# Recognizing a Helical Groove: A Minibinder on an Anti-Sigma Factor Antagonist

The target is an anti-sigma factor antagonist from Planctomycetota; the sequence shown may be one domain of it.

Target: MPYSLSKHGAAVVAHLTGTVSGSDWVKLIDDLDELIGRGPSRVVLDLTDLESIDSSGLGSIVQLVSRCRMRGSAVGIANPNAFVTGVLEVTRLDQWIGVSKTVDQAIADVGMTS

Starting binder, an 81-residue minibinder: SDEEIYEKVKRFADENYSGGEGLAVVLYEIRKEFDPEEILEDSKEFRKRVEENPDKPNDNAIKLLDDIASILEILIELEKQ

Computed backbone of the complex, before any changes:
Amino acid sequence: MPYSLSKHGAAVVAHLTGTVSGSDWVKLIDDLDELIGRGPSRVVLDLTDLESIDSSGLGSIVQLVSRCRMRGSAVGIANPNAFVTGVLEVTRLDQWIGVSKTVDQAIADVGMTS
Amino acid sequence: SDEEIYEKVKRFADENYSGGEGLAVVLYEIRKEFDPEEILEDSKEFRKRVEENPDKPNDNAIKLLDDIASILEILIELEKQ
């Protein structure tokens, strides 16, 4: 299974593994929408076990951030590997989305940006 | 217009890359706050480091960086028109 969702208070953590394909991103977004509901929420993408990211993954992250911001919610990224970190840096997404070294820090950060 | 540029780069990416519409959206939005020529140069330098340090070559990583560069080149060119 390429991802799992868990609640941590007002935040939802999505733990991603391997390389998530385009169809997995659609399913992930749908599952998040169902879990979050209509209220403002805080989302952390836990990339601890994510080995790589592709073009659809970057697009899906932007889509998720846009949806969260429309609802007054925040999204953060936790613990990307060196390659994913480099991609986020060259695309400037690391300045657009908060990136943290640990899931706990990312949870704290999205709580501060709401 | 920005809307015409967006639609052209989105169509190009969708026709040439799996999941390319999403990447086109990312780079189209990012270029509004950051200089796309600087992003392109940074992505080319990062690509060289990934290619030159092949503990285990990652063809998907190189493809992603090539996709980024291709879309940025199109965005830069369309803005000159």

Structures and outcomes alike are computed by a model, not measured, so whether any of these designs really binds is unknown.

## Helix 4 along the target's S55, V87 and T91

The first candidate carries I68L. In the starting design, binder I68 sits on helix 4 and makes only light contact with target L58 and T91. The candidate is expected to be a stronger binder and becomes the current lead. L68 still touches the target lightly, now at V90 and T91, while binder E29 gains packing on V62. Leucine and isoleucine are equally greasy and differ only in shape, so the contacts explain little of the gain.

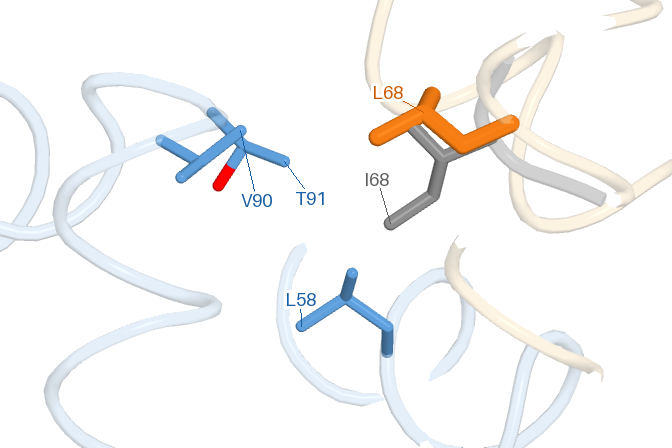
Close-up of I68L, with the old side chain in gray, the new one in orange, and target residues L58, V90 and T91 in blue. Throughout, dashed lines are the polar contacts of just the one model drawn; the description keeps to bonds found in a majority of the models.

Next comes L64M, also on helix 4. In the current lead, binder L64 packs against target D54. The substitution is predicted to leave binding about as strong as before, so the lead stays. M64 keeps the D54 contact and adds V87. Methionine is close to leucine in size and greasiness, which probably accounts for the small effect.

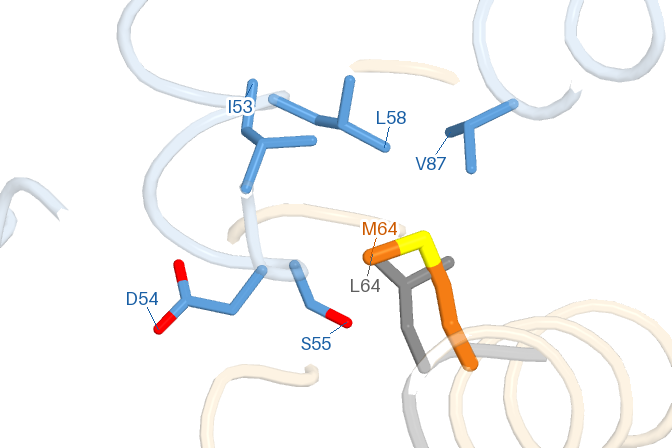
Close-up of L64M, with target residues I53, D54, S55, L58 and V87.

The following candidate joins two helix 4 substitutions, A61T + L68Q. Binder A61 packs on target F83, and L68 rests lightly on V90 and T91. Together they are expected to give a weaker binder, and the lead is kept. T61 has only a loose hold on F83 and V87, while Q68 touches the same two residues as L68 did. Both changes add polarity to a largely greasy surface, a plausible cost, but the pair cannot say which one matters.

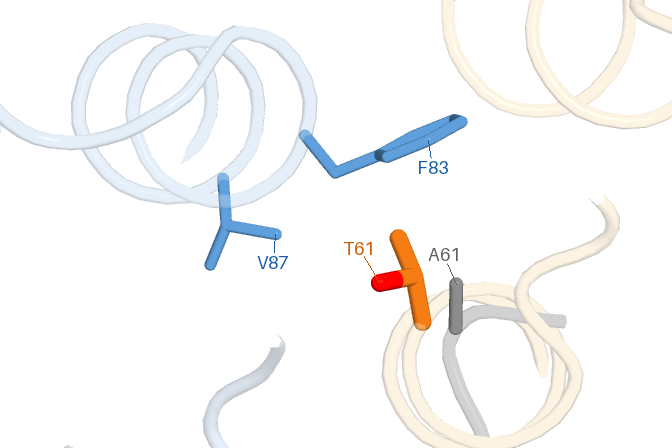
Close-up of A61T, with target residues F83 and V87.

L68Q is then tried alone, in place of the leucine that lies lightly against target V90 and T91. This candidate is predicted to be a much weaker binder, and the lead does not change. The glutamine touches the same residues just as lightly, so the contacts do not show the cause; the likeliest reason is the swap of a greasy side chain for a polar one. Since L68Q does worse alone than with A61T, the threonine may offset part of the loss, though A61T is never tested by itself.

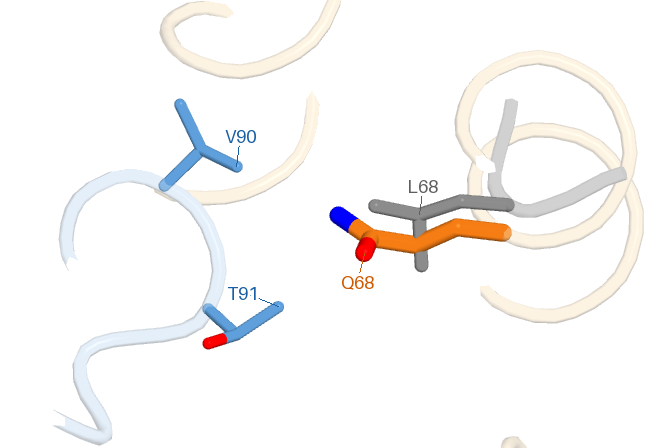
Close-up of L68Q, with target residues V90 and T91.

## The loop before helix 4 and the middle of helix 2

N58Y changes the loop leading into helix 4, where binder N58 grazes target S52 and F83. Modelled affinity is essentially unchanged, and the lead stands. Y58 now packs firmly on F83 but no longer touches S52. One aromatic ring against another is normally favorable, yet here the added contact seems to bring no net gain.

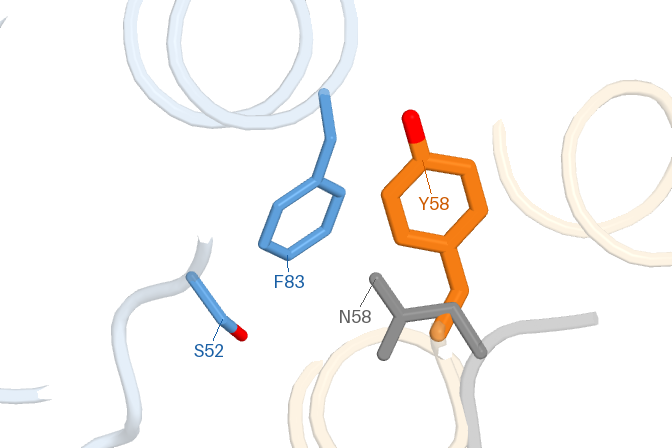
Close-up of N58Y, with target residues S52 and F83.

I30E moves to helix 2, where binder I30 packs on target T91. The candidate is expected to be a weaker binder, so the lead is retained. E30 makes only slight contact with T91, R92 and L93. A charged side chain replaces a greasy one, and any attraction to the positive charge of R92 apparently does not make up for the lost packing.

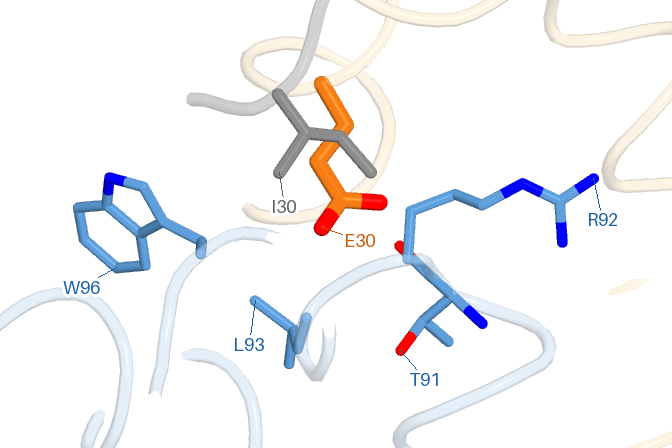
Close-up of I30E, with target residues T91, R92, L93 and W96.

One position earlier, E29D shortens an acidic side chain that packs on target V62. Weaker binding is predicted, and the lead holds. D29 has no lasting contact with the target. The charge is the same in both, so the shorter reach is the probable reason.

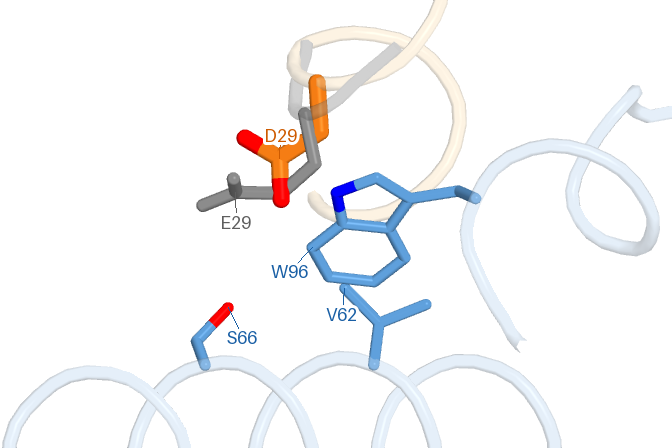
Close-up of E29D, with target residues V62, S66 and W96.

## Helix 3 and the target's R92

E38D makes the same kind of cut on helix 3, where binder E38 lightly touches target R92. This time the candidate is expected to bind about as well as the lead, which remains in place. D38 keeps the slight contact with R92, although binder I30 loses its packing on T91. The negative charge is preserved, and the residue contributes little contact to begin with.

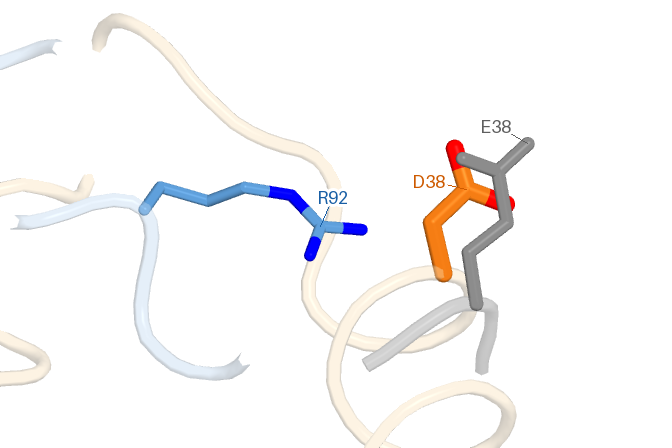
Close-up of E38D, with target residue R92.

G22T + E38Y pairs a change near the start of helix 2 with another at position 38. Binder G22 lies lightly against target S55 and G59, and E38 against R92. The pair is predicted to be a weaker binder, and the lead is unchanged. T22 packs on V62 and Q63, and Y38 still brushes R92, but binder V26 loses its contact with L93. Threonine's extra bulk may disturb its neighbors, though the two substitutions cannot be separated.

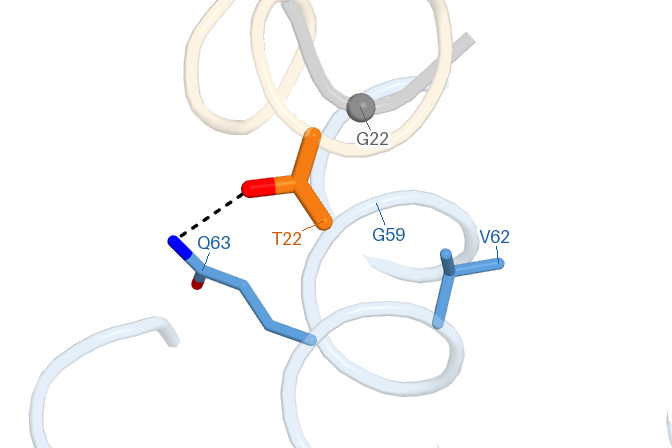
Close-up of G22T, with the old binder laid onto the new pose and target residues G59, V62 and Q63.

F46Y + D67Q spans helices 3 and 4. Binder F46 packs on target F83, G86, V87 and V90, while D67 lightly touches S55. This candidate is expected to be a stronger binder than the lead and replaces it, so later candidates carry L68, Y46 and Q67. Y46 keeps G86 and V90 but gives up F83 and V87, and Q67 still only touches S55. Elsewhere, the backbone of binder G19 hydrogen-bonds to S55, V25 packs on G59, and I30 exchanges T91 for R92. These new contacts fit the gain, but neither substitution can be given the credit.

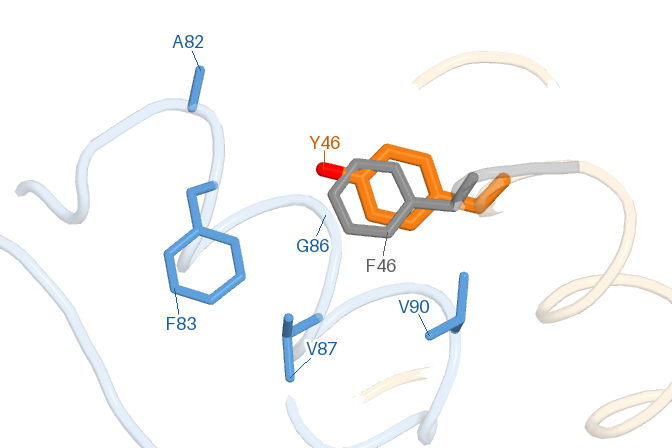
Close-up of F46Y, with target residues A82, F83, G86, V87 and V90.

E38Q returns to position 38 and its slight contact with target R92. The new candidate is predicted to match the lead, without displacing it. Q38 touches R92 as lightly as the glutamate did. Even removing the negative charge makes little difference, which suggests that this side chain does little for binding.

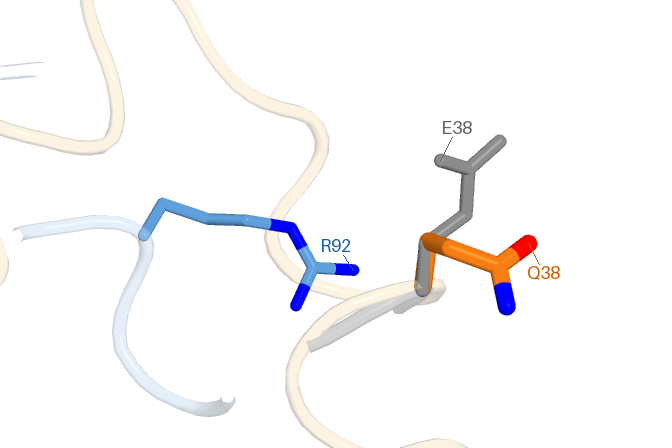
Close-up of E38Q, with target residue R92.

E33F + I39V changes the end of helix 2 and the start of helix 3. Binder E33 grazes target W96, and I39 packs on R92. The candidate is expected to bind more weakly, and the lead stays. F33 packs on W96, V39 reaches both V90 and R92, and the side chain of Y46 hydrogen-bonds to the backbone of A82 and F83. Against this, V25 loses G59, and I30 loses R92 and L93. Those losses may outweigh the gains, but the pair leaves the source open.

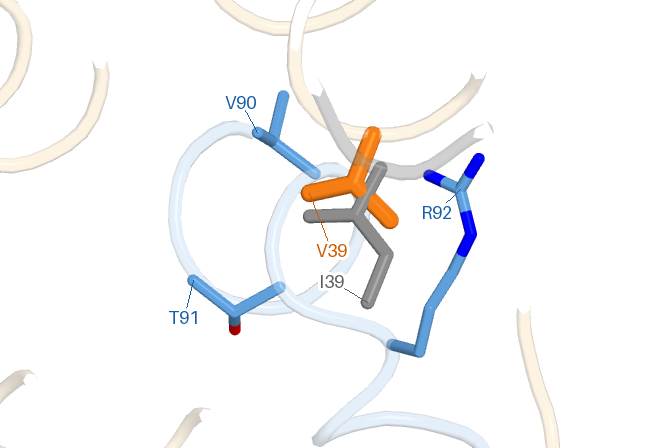
Close-up of I39V in the paired candidate, with target residues V90, T91 and R92.

## Helix 2 over V62 and W96, and its neighbors

E29V replaces an acid that, in the current lead, packs on target V62 and W96. It is predicted to make a weaker binder, so the lead carries on. V29 still packs on both residues, but nearby V25 loses G59, and I30 loses L93 and W96. Valine is smaller and uncharged, and this exchange may unsettle the surrounding packing.

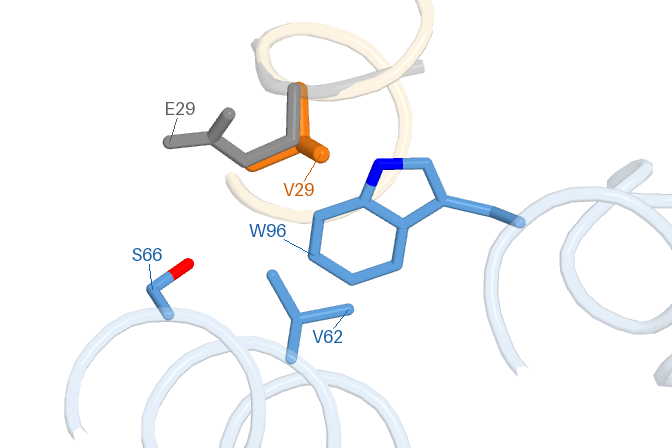
Close-up of E29V, with target residues V62, S66 and W96.

I39V is now tried alone, where binder I39 packs on target R92. Much weaker binding is expected, and the lead is kept. V39 packs on V90 as well as R92, and Y46 again hydrogen-bonds to the backbone of A82 and F83, yet V25 loses G59 and I30 loses R92 and L93. Valine's smaller size may leave this region less well filled. With E33F alongside, the predicted loss is milder, so the phenylalanine may help somewhat, though it is never isolated.

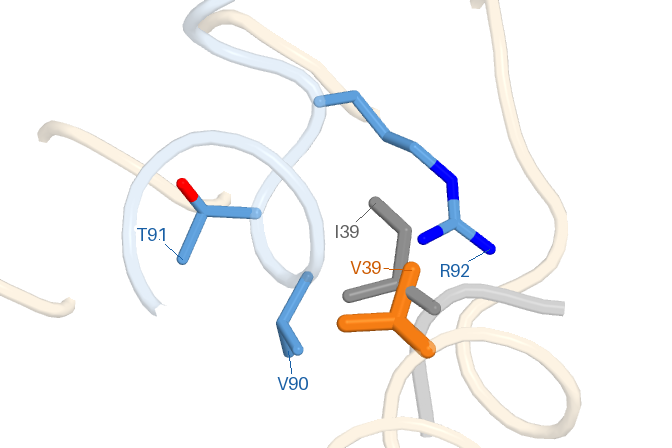
Close-up of I39V, with target residues V90, T91 and R92.

G22P + E29V places two changes on helix 2. Binder G22 lightly touches target S55 and G59, and E29 packs on V62 and W96. The result is predicted to be a weaker binder, leaving the lead as it was. P22 packs on S55 and S56, and V29 keeps both of its contacts, but V25 loses G59 and V62, and V26 loses L93. As E29V alone is also expected to weaken binding, it may account for some of the loss; the share due to proline is unclear.

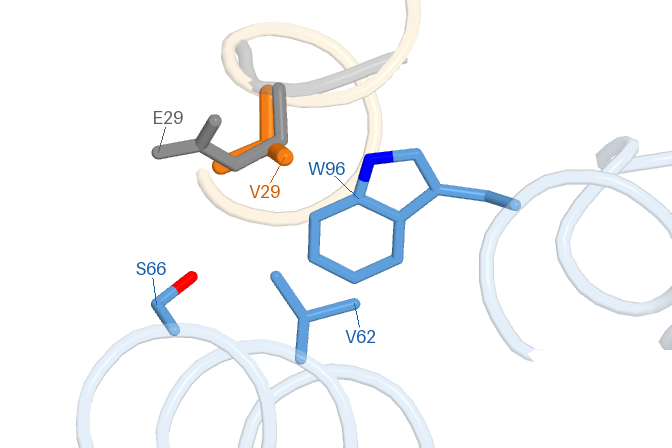
Close-up of E29V in the paired candidate, with target residues V62, S66 and W96.

V25P alters the residue that packs on target G59 and V62. The candidate is expected to be a weaker binder, and the lead remains. P25 makes only light contact with G59, V62 and Q63. Q67 gains a hydrogen bond to S55, while the one from the backbone of G19 disappears. The looser packing at position 25 is the likely reason.

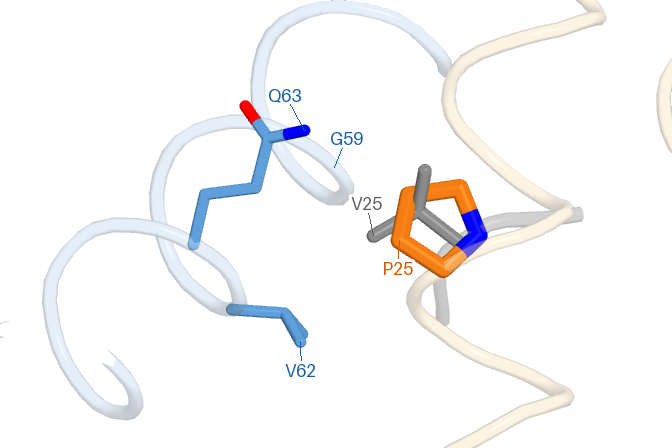
Close-up of V25P, with target residues G59, V62 and Q63.

L64Y goes back to helix 4, where binder L64 now packs on target D54, S55, L58 and V87. Binding is predicted to be much weaker, and the lead is not replaced. Y64 holds L58 and V87 but loses D54 and S55. Tyrosine is bulkier and more polar than leucine, and probably fits this spot poorly, whereas the similarly sized methionine was tolerated.

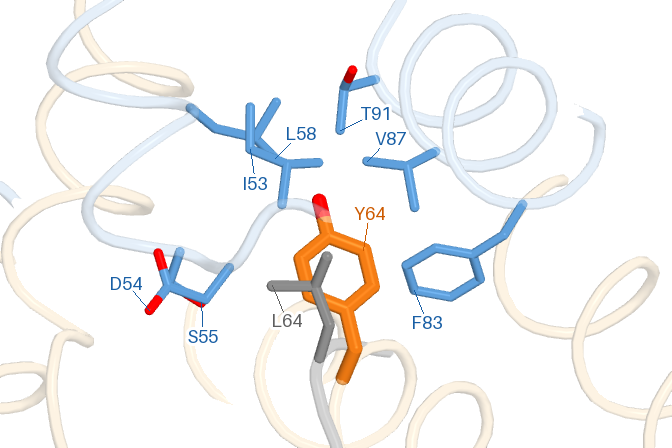
Close-up of L64Y, with target residues I53, D54, S55, L58, F83, V87 and T91.

The best design overall is therefore the one carrying I68L, F46Y and D67Q. It is expected to be a far stronger binder than the starting design, with a confidently modelled interface.

Best design: SDEEIYEKVKRFADENYSGGEGLAVVLYEIRKEFDPEEILEDSKEYRKRVEENPDKPNDNAIKLLDQLASILEILIELEKQ

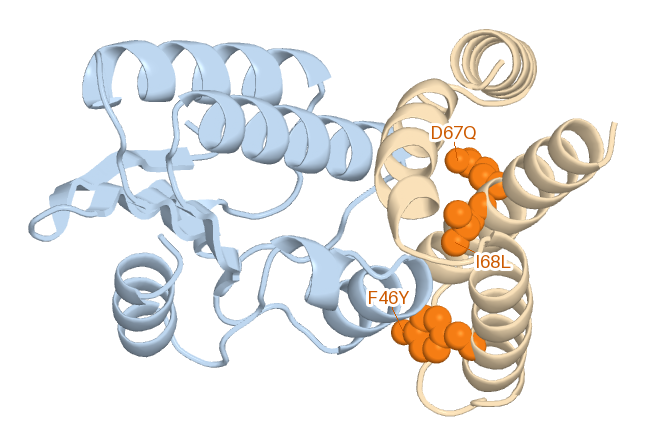
The whole final complex, with the target in pale blue, the binder in pale orange, and the side chains that differ from the start as orange spheres.

## What this target wants from a binder

The predictions favor a greasy core on binder helix 2. V25 and V26 lie along target G59, L58, V62 and L93, and I30 covers R92, L93 and W96. Proline at 25 and glutamate at 30 are both best avoided. At position 29, the full-length glutamate is favored over aspartate or valine.

On helix 3, I39 should keep its full size against R92, while D42 offers a salt bridge to the same arginine, though it is never varied. Position 38 tolerates aspartate or glutamine and is a poor place to look for gains.

On helix 4, position 64 wants a medium-sized, greasy side chain such as leucine or methionine, not tyrosine. Position 68 favors leucine over isoleucine, and both over glutamine. Small A61 sits well against F83, but the case against threonine there rests on a paired candidate. Y46 and Q67 are favored as a pair, with their separate contributions unknown.

A broader lesson is that new contacts do not guarantee stronger predicted binding: several substitutions gain them while neighboring residues lose theirs.